User: The chemical problem is to fit a small helical protein against a surface where greasy side chains lie among charged ones and exposed loop backbone. The target is uroporphyrinogen-III synthase from Oxalobacteraceae, and the binder has 64 residues.

Target: MPRPVVLTRPIAQAEPLASRIRALGREVEVLPLLDISPLPDQAPLREALASLASYQLAAFVSPNAIDAAFAHIRRWPPGLQAAVVGEASRQALLAQGVPASLIASPADPAHSDTEHLLQALDLPALRGAKVLIVRGESGRELMADSFRAAGAEVTVLPSYRRAVPQMTPALAARLTELAATPADWIITSSEALRGLVGLLKELNKLTIVAMLQHHHLIVPHSRIAETARDLGFPNVTLTGSGDERVLAALQSRP

Starting binder: DEDDFDLFLGAFKFFRYEMRQKGESYSSESVREFFESDSDFRSMLENEEFRKFFESFLDRLDKQ

Predicted starting complex, target first:
Amino acid sequence: MPRPVVLTRPIAQAEPLASRIRALGREVEVLPLLDISPLPDQAPLREALASLASYQLAAFVSPNAIDAAFAHIRRWPPGLQAAVVGEASRQALLAQGVPASLIASPADPAHSDTEHLLQALDLPALRGAKVLIVRGESGRELMADSFRAAGAEVTVLPSYRRAVPQMTPALAARLTELAATPADWIITSSEALRGLVGLLKELNKLTIVAMLQHHHLIVPHSRIAETARDLGFPNVTLTGSGDERVLAALQSRP
Amino acid sequence: DEDDFDLFLGAFKFFRYEMRQKGESYSSESVREFFESDSDFRSMLENEEFRKFFESFLDRLDKQ
């Protein structure tokens, strides 16, 4: 029997890939390692986005940030540049009707990070510019710090909540069951990997940790692979971003 | 048992990563407390060879 595949994305985002993996004859388990939810109070988000036209650039850190913001944006202001670091976010902006000519993203899709986004921007023009960064409620300040270092007047706008799932007896039993049979785990963010670590810490069973450390991790970025190896996961495949690369890696064998 | 040594070393990497993320230092005492709270690990300590390895590991931590 081929090894099961574990998807760690939120359920709504996992299902398209899960269907494709099942079509390859693999069993798929979905274990979301991050819960994505709306902010409980939408008024600050709505009020900030009412002034969207006052900015020279609006950066979105993820498709989740785009989805949350566009619940409150009826029209994209003419001439406002949008910035994203990855192809999924670029496609989300296009789907919302942002003209392609107004979207800045890294020139090479294989380099989906803030440094390469900044290379795609006219940094001297950002000095003194008002920049809005739409992101999750918590997270790293790297993008904001990078734009500030370029001389921008940065406003950070939280737009969605991200949390590790709460431990329940059902989740504990699920992790124990998954640990018992070697699997291929698709982990697409450092936060998801840290979510797994947090759940394992709450479970507090060293044998389960050790069993999972023998599973295979499939990750899109070198920073996630490095973290996984630091955590004692020796079996890591680095694919690059995108579902097509995940599917190719699953077909290449262990 | 070789599997027990590998299990401990992997679990120690997990513990070490957690301490780095919290910005916390650790000692032989905190490592002992963390590992000896686990019943499966306590069962591993019944093996004399593994127990001597574990105590030596803790001694090396104290000398860093």
């Amino acid at each position: 029997m081929p090894r099961p595949v574990v998807l760690t994305r939120p359920i709504a985002q996992a299902e398209p890939l899960a269907s494709r993996i099942r079509a390859l004859g693999r069993e798929v388990e979905v274990l979301p390692l991050l819960d994505i939810s709306p902010l409980p109070d939408q008024a600050p988000l709505r009020e900030a986005l009412a002034s969207l036209a006052s900015y020279q650039l609006a950066a979105f850190v993820s498709p989740n940030a785009i989805d949350a913001a566009f619940a409150h944006i009826r029209r994209w202001p003419p001439g406002l540049q949008a910035a994203v670091v990855g192809e999924a976010s670029r496609q989300a902006l296009l789907a919302q009707g942002v003209p392609a000519s107004l979207i800045a993203s890294p020139a090479d899709p294989a380099h989906s990070d803030t440094e390469h986004l900044l290379q795609a921007l006219d940094l001297p023009a950002l000095r003194g510019a008002k920049v809005l960064i739409v992101r999750g409620e918590s997270g790293r300040e790297l993008m904001a710090d990078s734009f500030r270092a370029a001389g921008a007047e940065v406003t950070v706008l939280p737009s969605y909540r991200r949390a590790v799932p709460q431990m329940t007896p059902a989740l504990a039993a699920r992790l124990t069951e998954l640990a018992a049979t070697p699997a291929d785990w698709i982990i697409t963010s450092s936060e998801a990997l840290r979510g797994l670590v947090g759940l394992l810490k709450e479970l507090n069973k060293l044998t389960i940790v050790a069993m999972l450390q023998h599973h295979h991790l499939i990750v899109p970025h070198s920073r996630i692979a490095e973290t996984a190896r630091d955590l004692g996961f020796p079996n890591v495949t680095l694919t690059g971003s995108g579902d097509e690369r995940v599917l190719a890696a699953l077909q290449s064998r262990p | 048992d070789e599997d027990d040594f590998d299990l401990f070393l992997g679990a120690f990497k997990f513990f070490r990563y957690e301490m780095r993320q919290k910005g916390e230092s650790y000692s032989s005492e905190s490592v002992r407390e963390f590992f000896e709270s686990d019943s499966d690990f306590r069962s591993m300590l019944e093996n004399e060879e593994f127990r001597k390895f574990f105590e030596s590991f803790l001694d090396r931590l104290d000398k860093q």

Model: Covering nonpolar surface generally helps, while polar groups that lose water need new partners. Every structure and change in binding here is computed, and none is measured. The starting binder, which has no reliable docked position, is the first incumbent, meaning the best design so far. Each step makes one substitution in the incumbent. Residues numbered above 64 belong to the target.

User: Can the Asp40Glu variant out-bind the incumbent?

Model: No, it is predicted to fall short. This binder loop residue keeps its charge and gains a methylene, but neither version docks convincingly, so contacts cannot explain the loss.

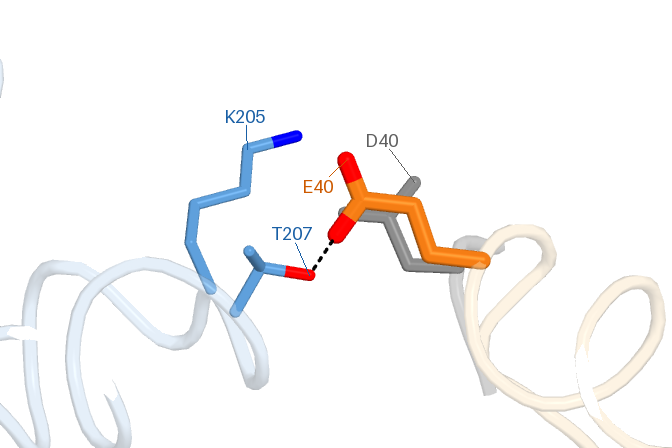
Asp40Glu near target Lys205 and Thr207, with the old side chain gray, the new one orange and target residues blue. Here and below, any dashes link polar atoms that lie close in one sampled model; only those that persist from model to model count as bonds in the text.

User: Verdict on Ser37Lys?

Model: Neutral, as modelled. A long, positive side chain in the binder's second helix leaves the docking as uncertain as before, and the starting design remains the incumbent.

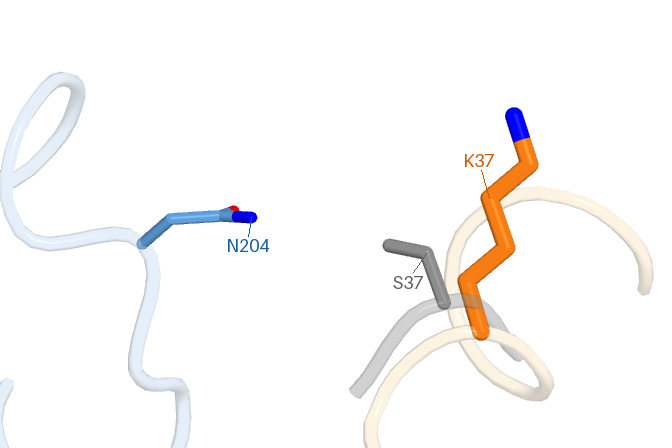
Ser37Lys with target Asn204.

User: What's Asp38Tyr likely to do to binding?

Model: Likely enhance it greatly. With aspartate at this loop position the binder has no settled placement, whereas tyrosine rests against the target's Asn204, Lys205 and Leu206. Its ring probably offers a broad surface that a small carboxylate cannot. This variant becomes the incumbent.

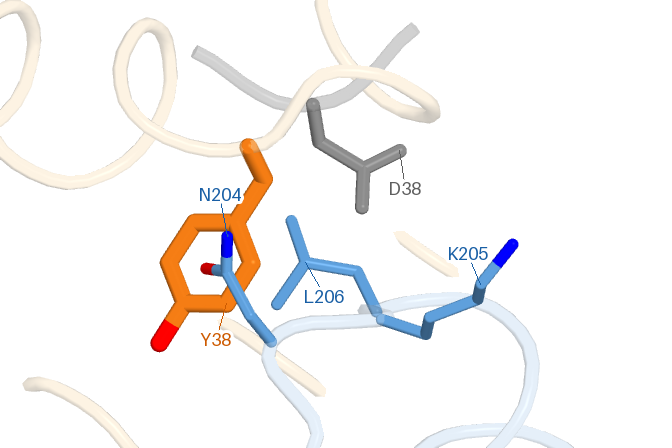
Asp38Tyr with target Asn204, Lys205 and Leu206.

User: Does Asp40Ser leave the binder's affinity intact?

Model: No, predicted affinity drops sharply. In the incumbent, Asp40 lies against target residues 205 to 207, hydrogen bonding to the backbone of Leu206 and Thr207 and to the threonine side chain. With serine, the docking becomes unreliable. One short hydroxyl probably cannot replace a carboxylate accepting several bonds.

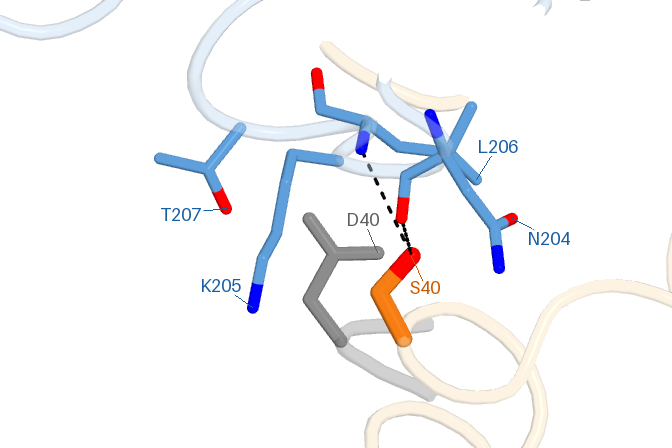
Asp40Ser with target Asn204, Lys205, Leu206 and Thr207.

User: Does the Glu18Val variant lose affinity for the target?

Model: No, computed affinity is preserved. Glu18, in the binder's first helix, forms a salt bridge with the target's Lys201, which valine only grazes. The bridge therefore seems dispensable, but a tie leaves glutamate in place.

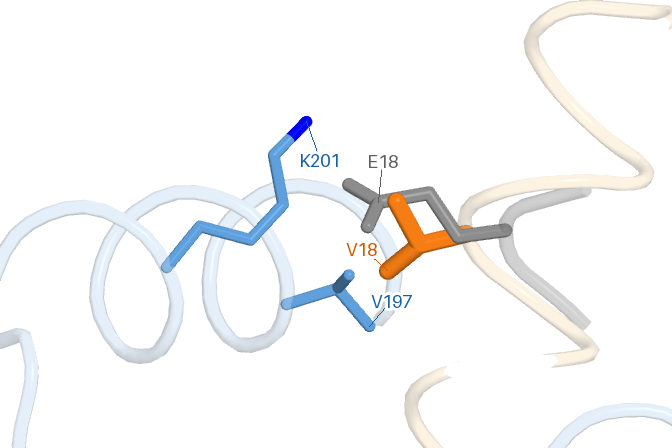
Glu18Val with target Val197 and Lys201.

User: Tell me whether Glu18Gln leaves binding better or worse than the incumbent's.

Model: Worse, by prediction. Glutamine still lies against Lys201 but has no charge to pair with it. Valine gives up the same bridge without penalty, so that loss alone is not the explanation. A polar amide may pay for shedding water and get little back.

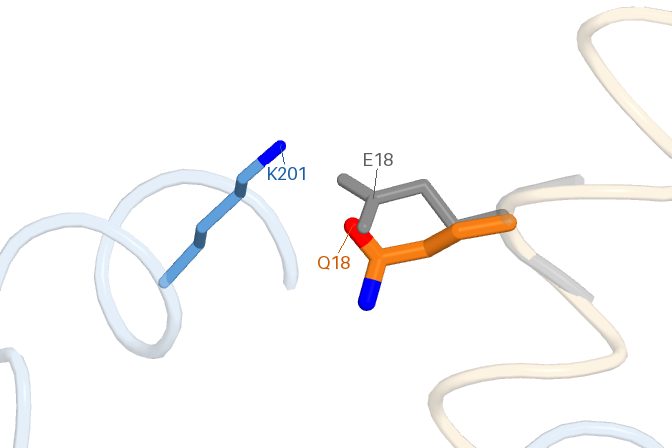
Glu18Gln with target Lys201.

User: Can the Asp40Pro variant out-bind the incumbent?

Model: No, it falls far short in the prediction. Aspartate's hydrogen bonds to Leu206 and Thr207 give way to no dependable binding position. Proline's side chain cannot accept such bonds, and its ring may also distort the binder's loop.

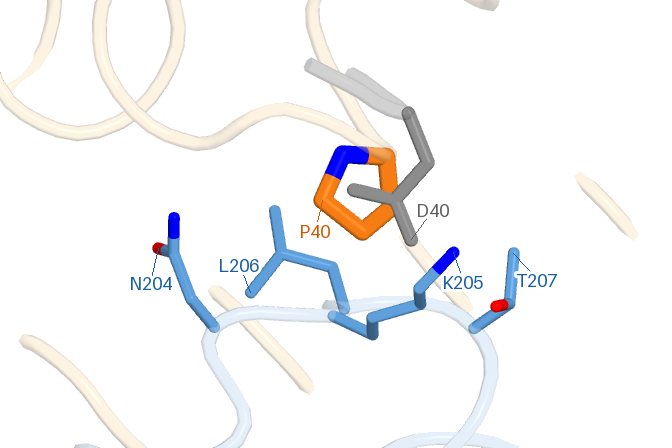
Asp40Pro overlaid on the earlier design's pose, with target residues Asn204 to Thr207.

User: Verdict on Tyr17Lys?

Model: Strongly detrimental to predicted binding. Tyr17 extends from the binder's first helix onto the target's Thr227 and Leu231, and with lysine the complex is no longer well defined. A flexible, charged chain is presumably a poor cover for that largely nonpolar patch.

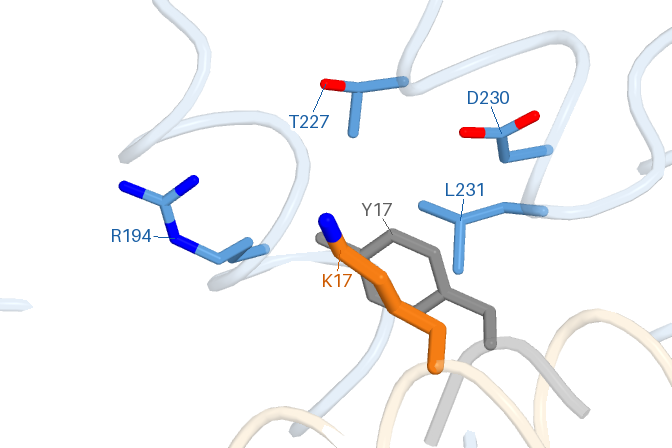
Tyr17Lys with target Arg194, Thr227, Asp230 and Leu231.

User: What's Glu18Phe likely to do to binding?

Model: Likely nothing. The salt bridge goes, but the ring touches both Lys201 and Val197. The binder's Phe14 also gains contact with Leu200, and its Tyr17 with Val197. Added nonpolar contact may offset the lost charge pair, and the incumbent stands.

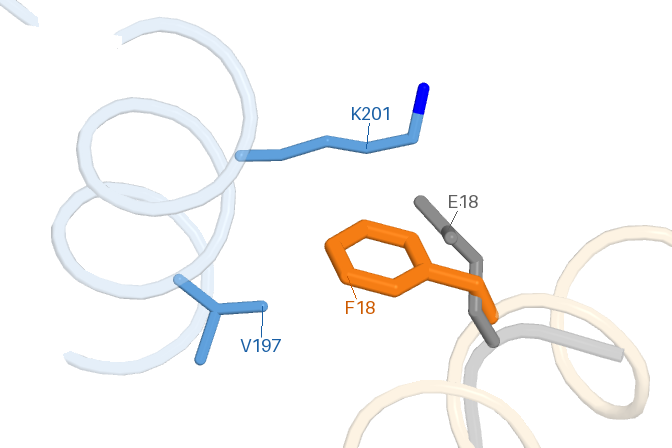
Glu18Phe with target Val197 and Lys201.

User: Does Gly10Ser leave affinity intact?

Model: Yes, modelled affinity is intact. This first-helix position hydrogen bonds to the target's Gln213 through its backbone, which serine does as well as glycine. The small side chain seems to fit without adding anything, so glycine stays.

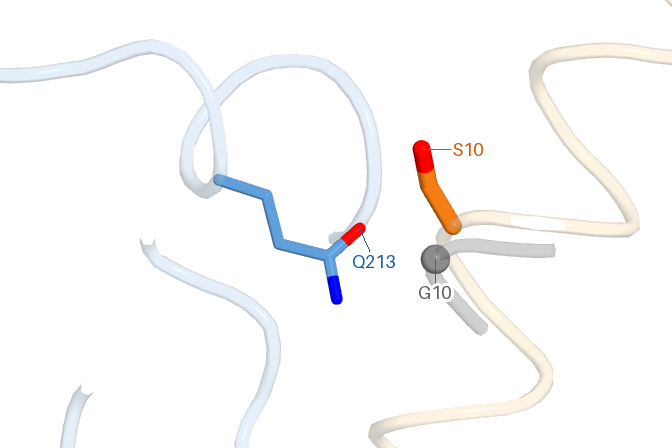
Gly10Ser with target Gln213.

User: Does the Asp40Tyr variant lose affinity?

Model: Yes, a great deal of predicted affinity is lost. The bonds to Leu206 and Thr207 vanish along with any trustworthy docking. Serine, proline and tyrosine differ widely in shape, yet all fare badly, suggesting that this spot needs the compact carboxylate.

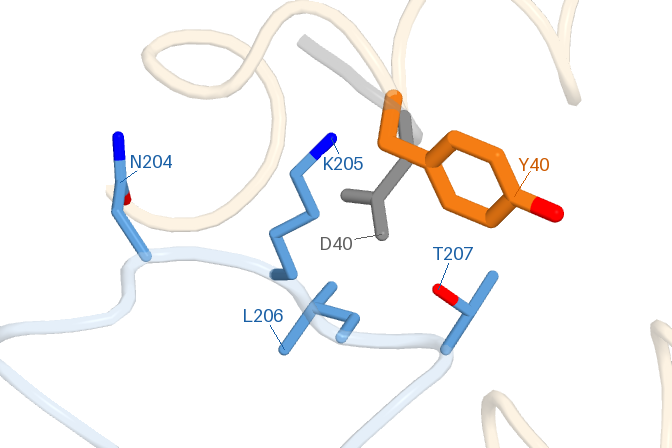
Asp40Tyr overlaid on the earlier design's pose, with target residues Asn204 to Thr207.

User: Tell me whether Arg20Asn makes binding better or worse.

Model: Neither; computed binding looks about equal. Arg20, in the first helix, only brushes the target's Asp230, and asparagine makes no lasting contact. There is apparently little to lose at this edge, and the incumbent is unchanged.

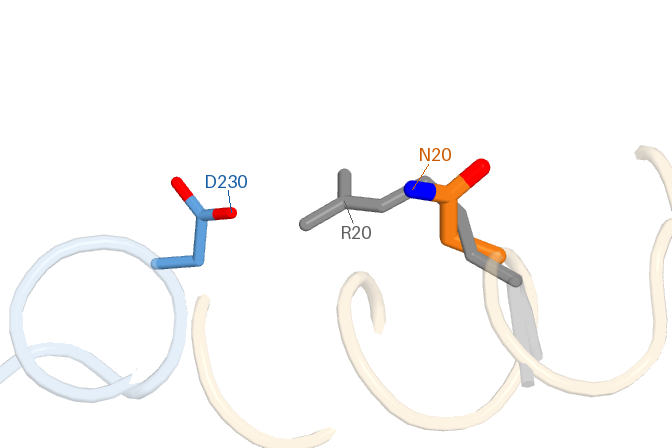
Arg20Asn with target Asp230.

User: Can the Tyr17Glu variant out-bind the incumbent?

Model: No, it is expected to fall far short. The ring's contacts with Thr227 and Leu231 disappear, and the binder has no credible placement. Both charges now do badly here, which points to the missing ring more than to the sign of the charge.

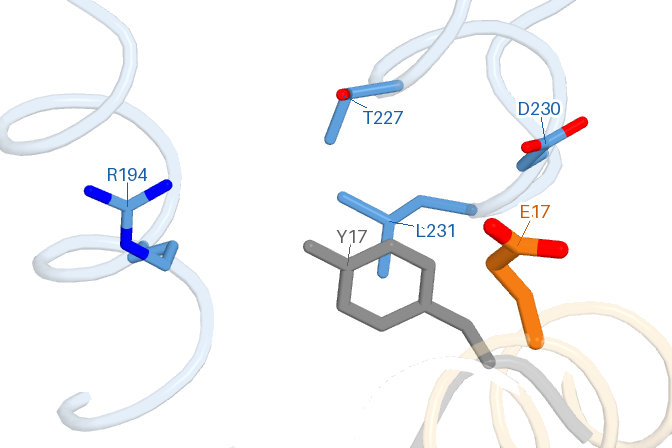
Tyr17Glu overlaid on the earlier design's pose, with target Arg194, Thr227, Asp230 and Leu231.

User: Verdict on Leu7Ile?

Model: Highly beneficial, as predicted. Both isomers reach from the first helix to the target's Leu206, Thr207 and Ala210, so local contacts do not explain the gain. Elsewhere, the binder's Ser37 and Ser39 form new hydrogen bonds with Asn204. Branching nearer the backbone may seat the helix so that the loop fits more closely. This variant is the new incumbent.

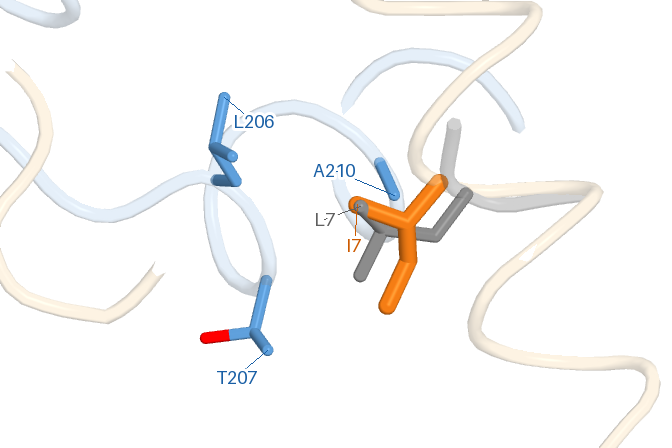
Leu7Ile with target Leu206, Thr207 and Ala210.

User: What's Glu18Trp likely to do to binding?

Model: Likely diminish it. Tryptophan trades the salt bridge for contact with Val197 and Lys201, while the binder's Ala11 gains Leu206 and its Phe34 gains Lys201. However, binder Ser39 loses its bonds to Asn204, and Met44 leaves Leu206. The larger ring may shift the binder off those contacts, though phenylalanine's tie came against an earlier incumbent. Glutamate stays.

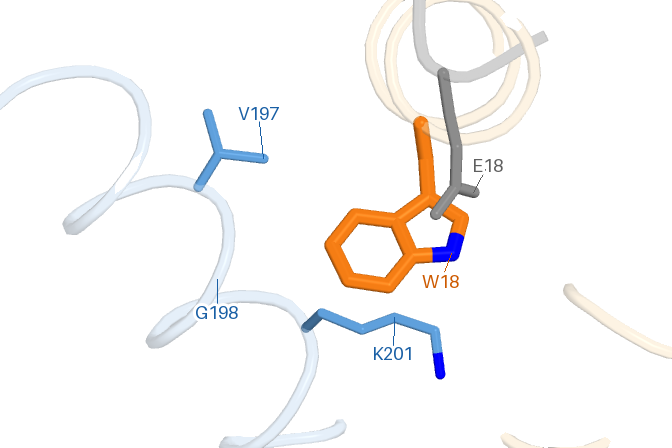
Glu18Trp with target Val197, Gly198 and Lys201.

User: Does Phe14Ile leave affinity intact?

Model: No, predicted affinity actually increases. In the first helix, phenylalanine touches the target's Val197, Leu200, Val209 and Leu231. Isoleucine keeps only Val197 and Leu231, while the binder's Tyr17 gains Arg194. The smaller side chain may let the helix settle more comfortably despite touching less. This substitution is carried forward.

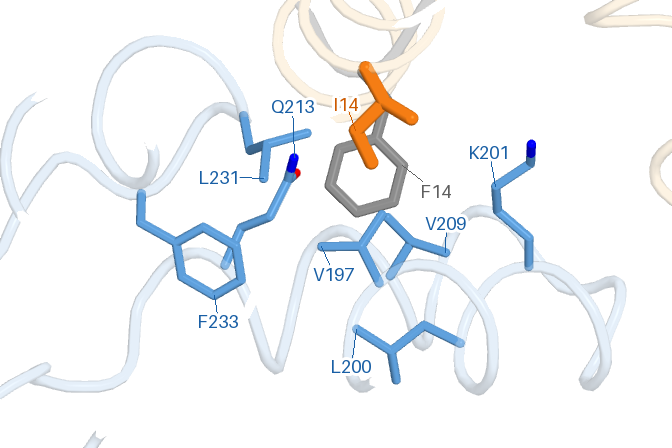
Phe14Ile with target residues including Val197, Leu200, Val209 and Leu231.

User: Which design comes out best overall?

Model: Leu7Ile + Phe14Ile + Asp38Tyr, which has a confidently modelled interface and is predicted to bind far better than the start.

Its sequence: DEDDFDIFLGAFKIFRYEMRQKGESYSSESVREFFESYSDFRSMLENEEFRKFFESFLDRLDKQ

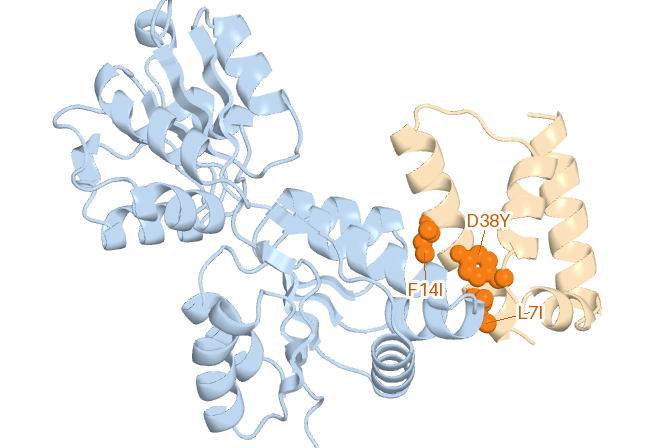
The whole final complex, with the target pale blue, the binder pale orange and the side chains that differ from the start as orange spheres.

User: What does this target want from a binder?

Model: The predictions favor two gripping regions. In the binder's loop, aromatic Tyr38 covers target Lys201 and residues 204 to 206, Ser39 bonds to the backbone of Asn204, and Asp40 bonds to Leu206 and Thr207. Binder Phe35, Phe41 and Met44 gather around Leu206, though their contributions are untested.

Along the first helix, the predictions favor isoleucine at 7, against Leu206 and Ala210, and at 14, against Val197 and Leu231. They also favor a ring at 17, spanning Arg194, Thr227, Asp230 and Leu231. Positions 10, 20 and 37 tolerate the one alternative tried at each, and 18 accepts glutamate, valine or phenylalanine.

The changes to avoid, on these predictions, are replacing Asp40, putting a charge at 17, and placing glutamine or tryptophan at 18.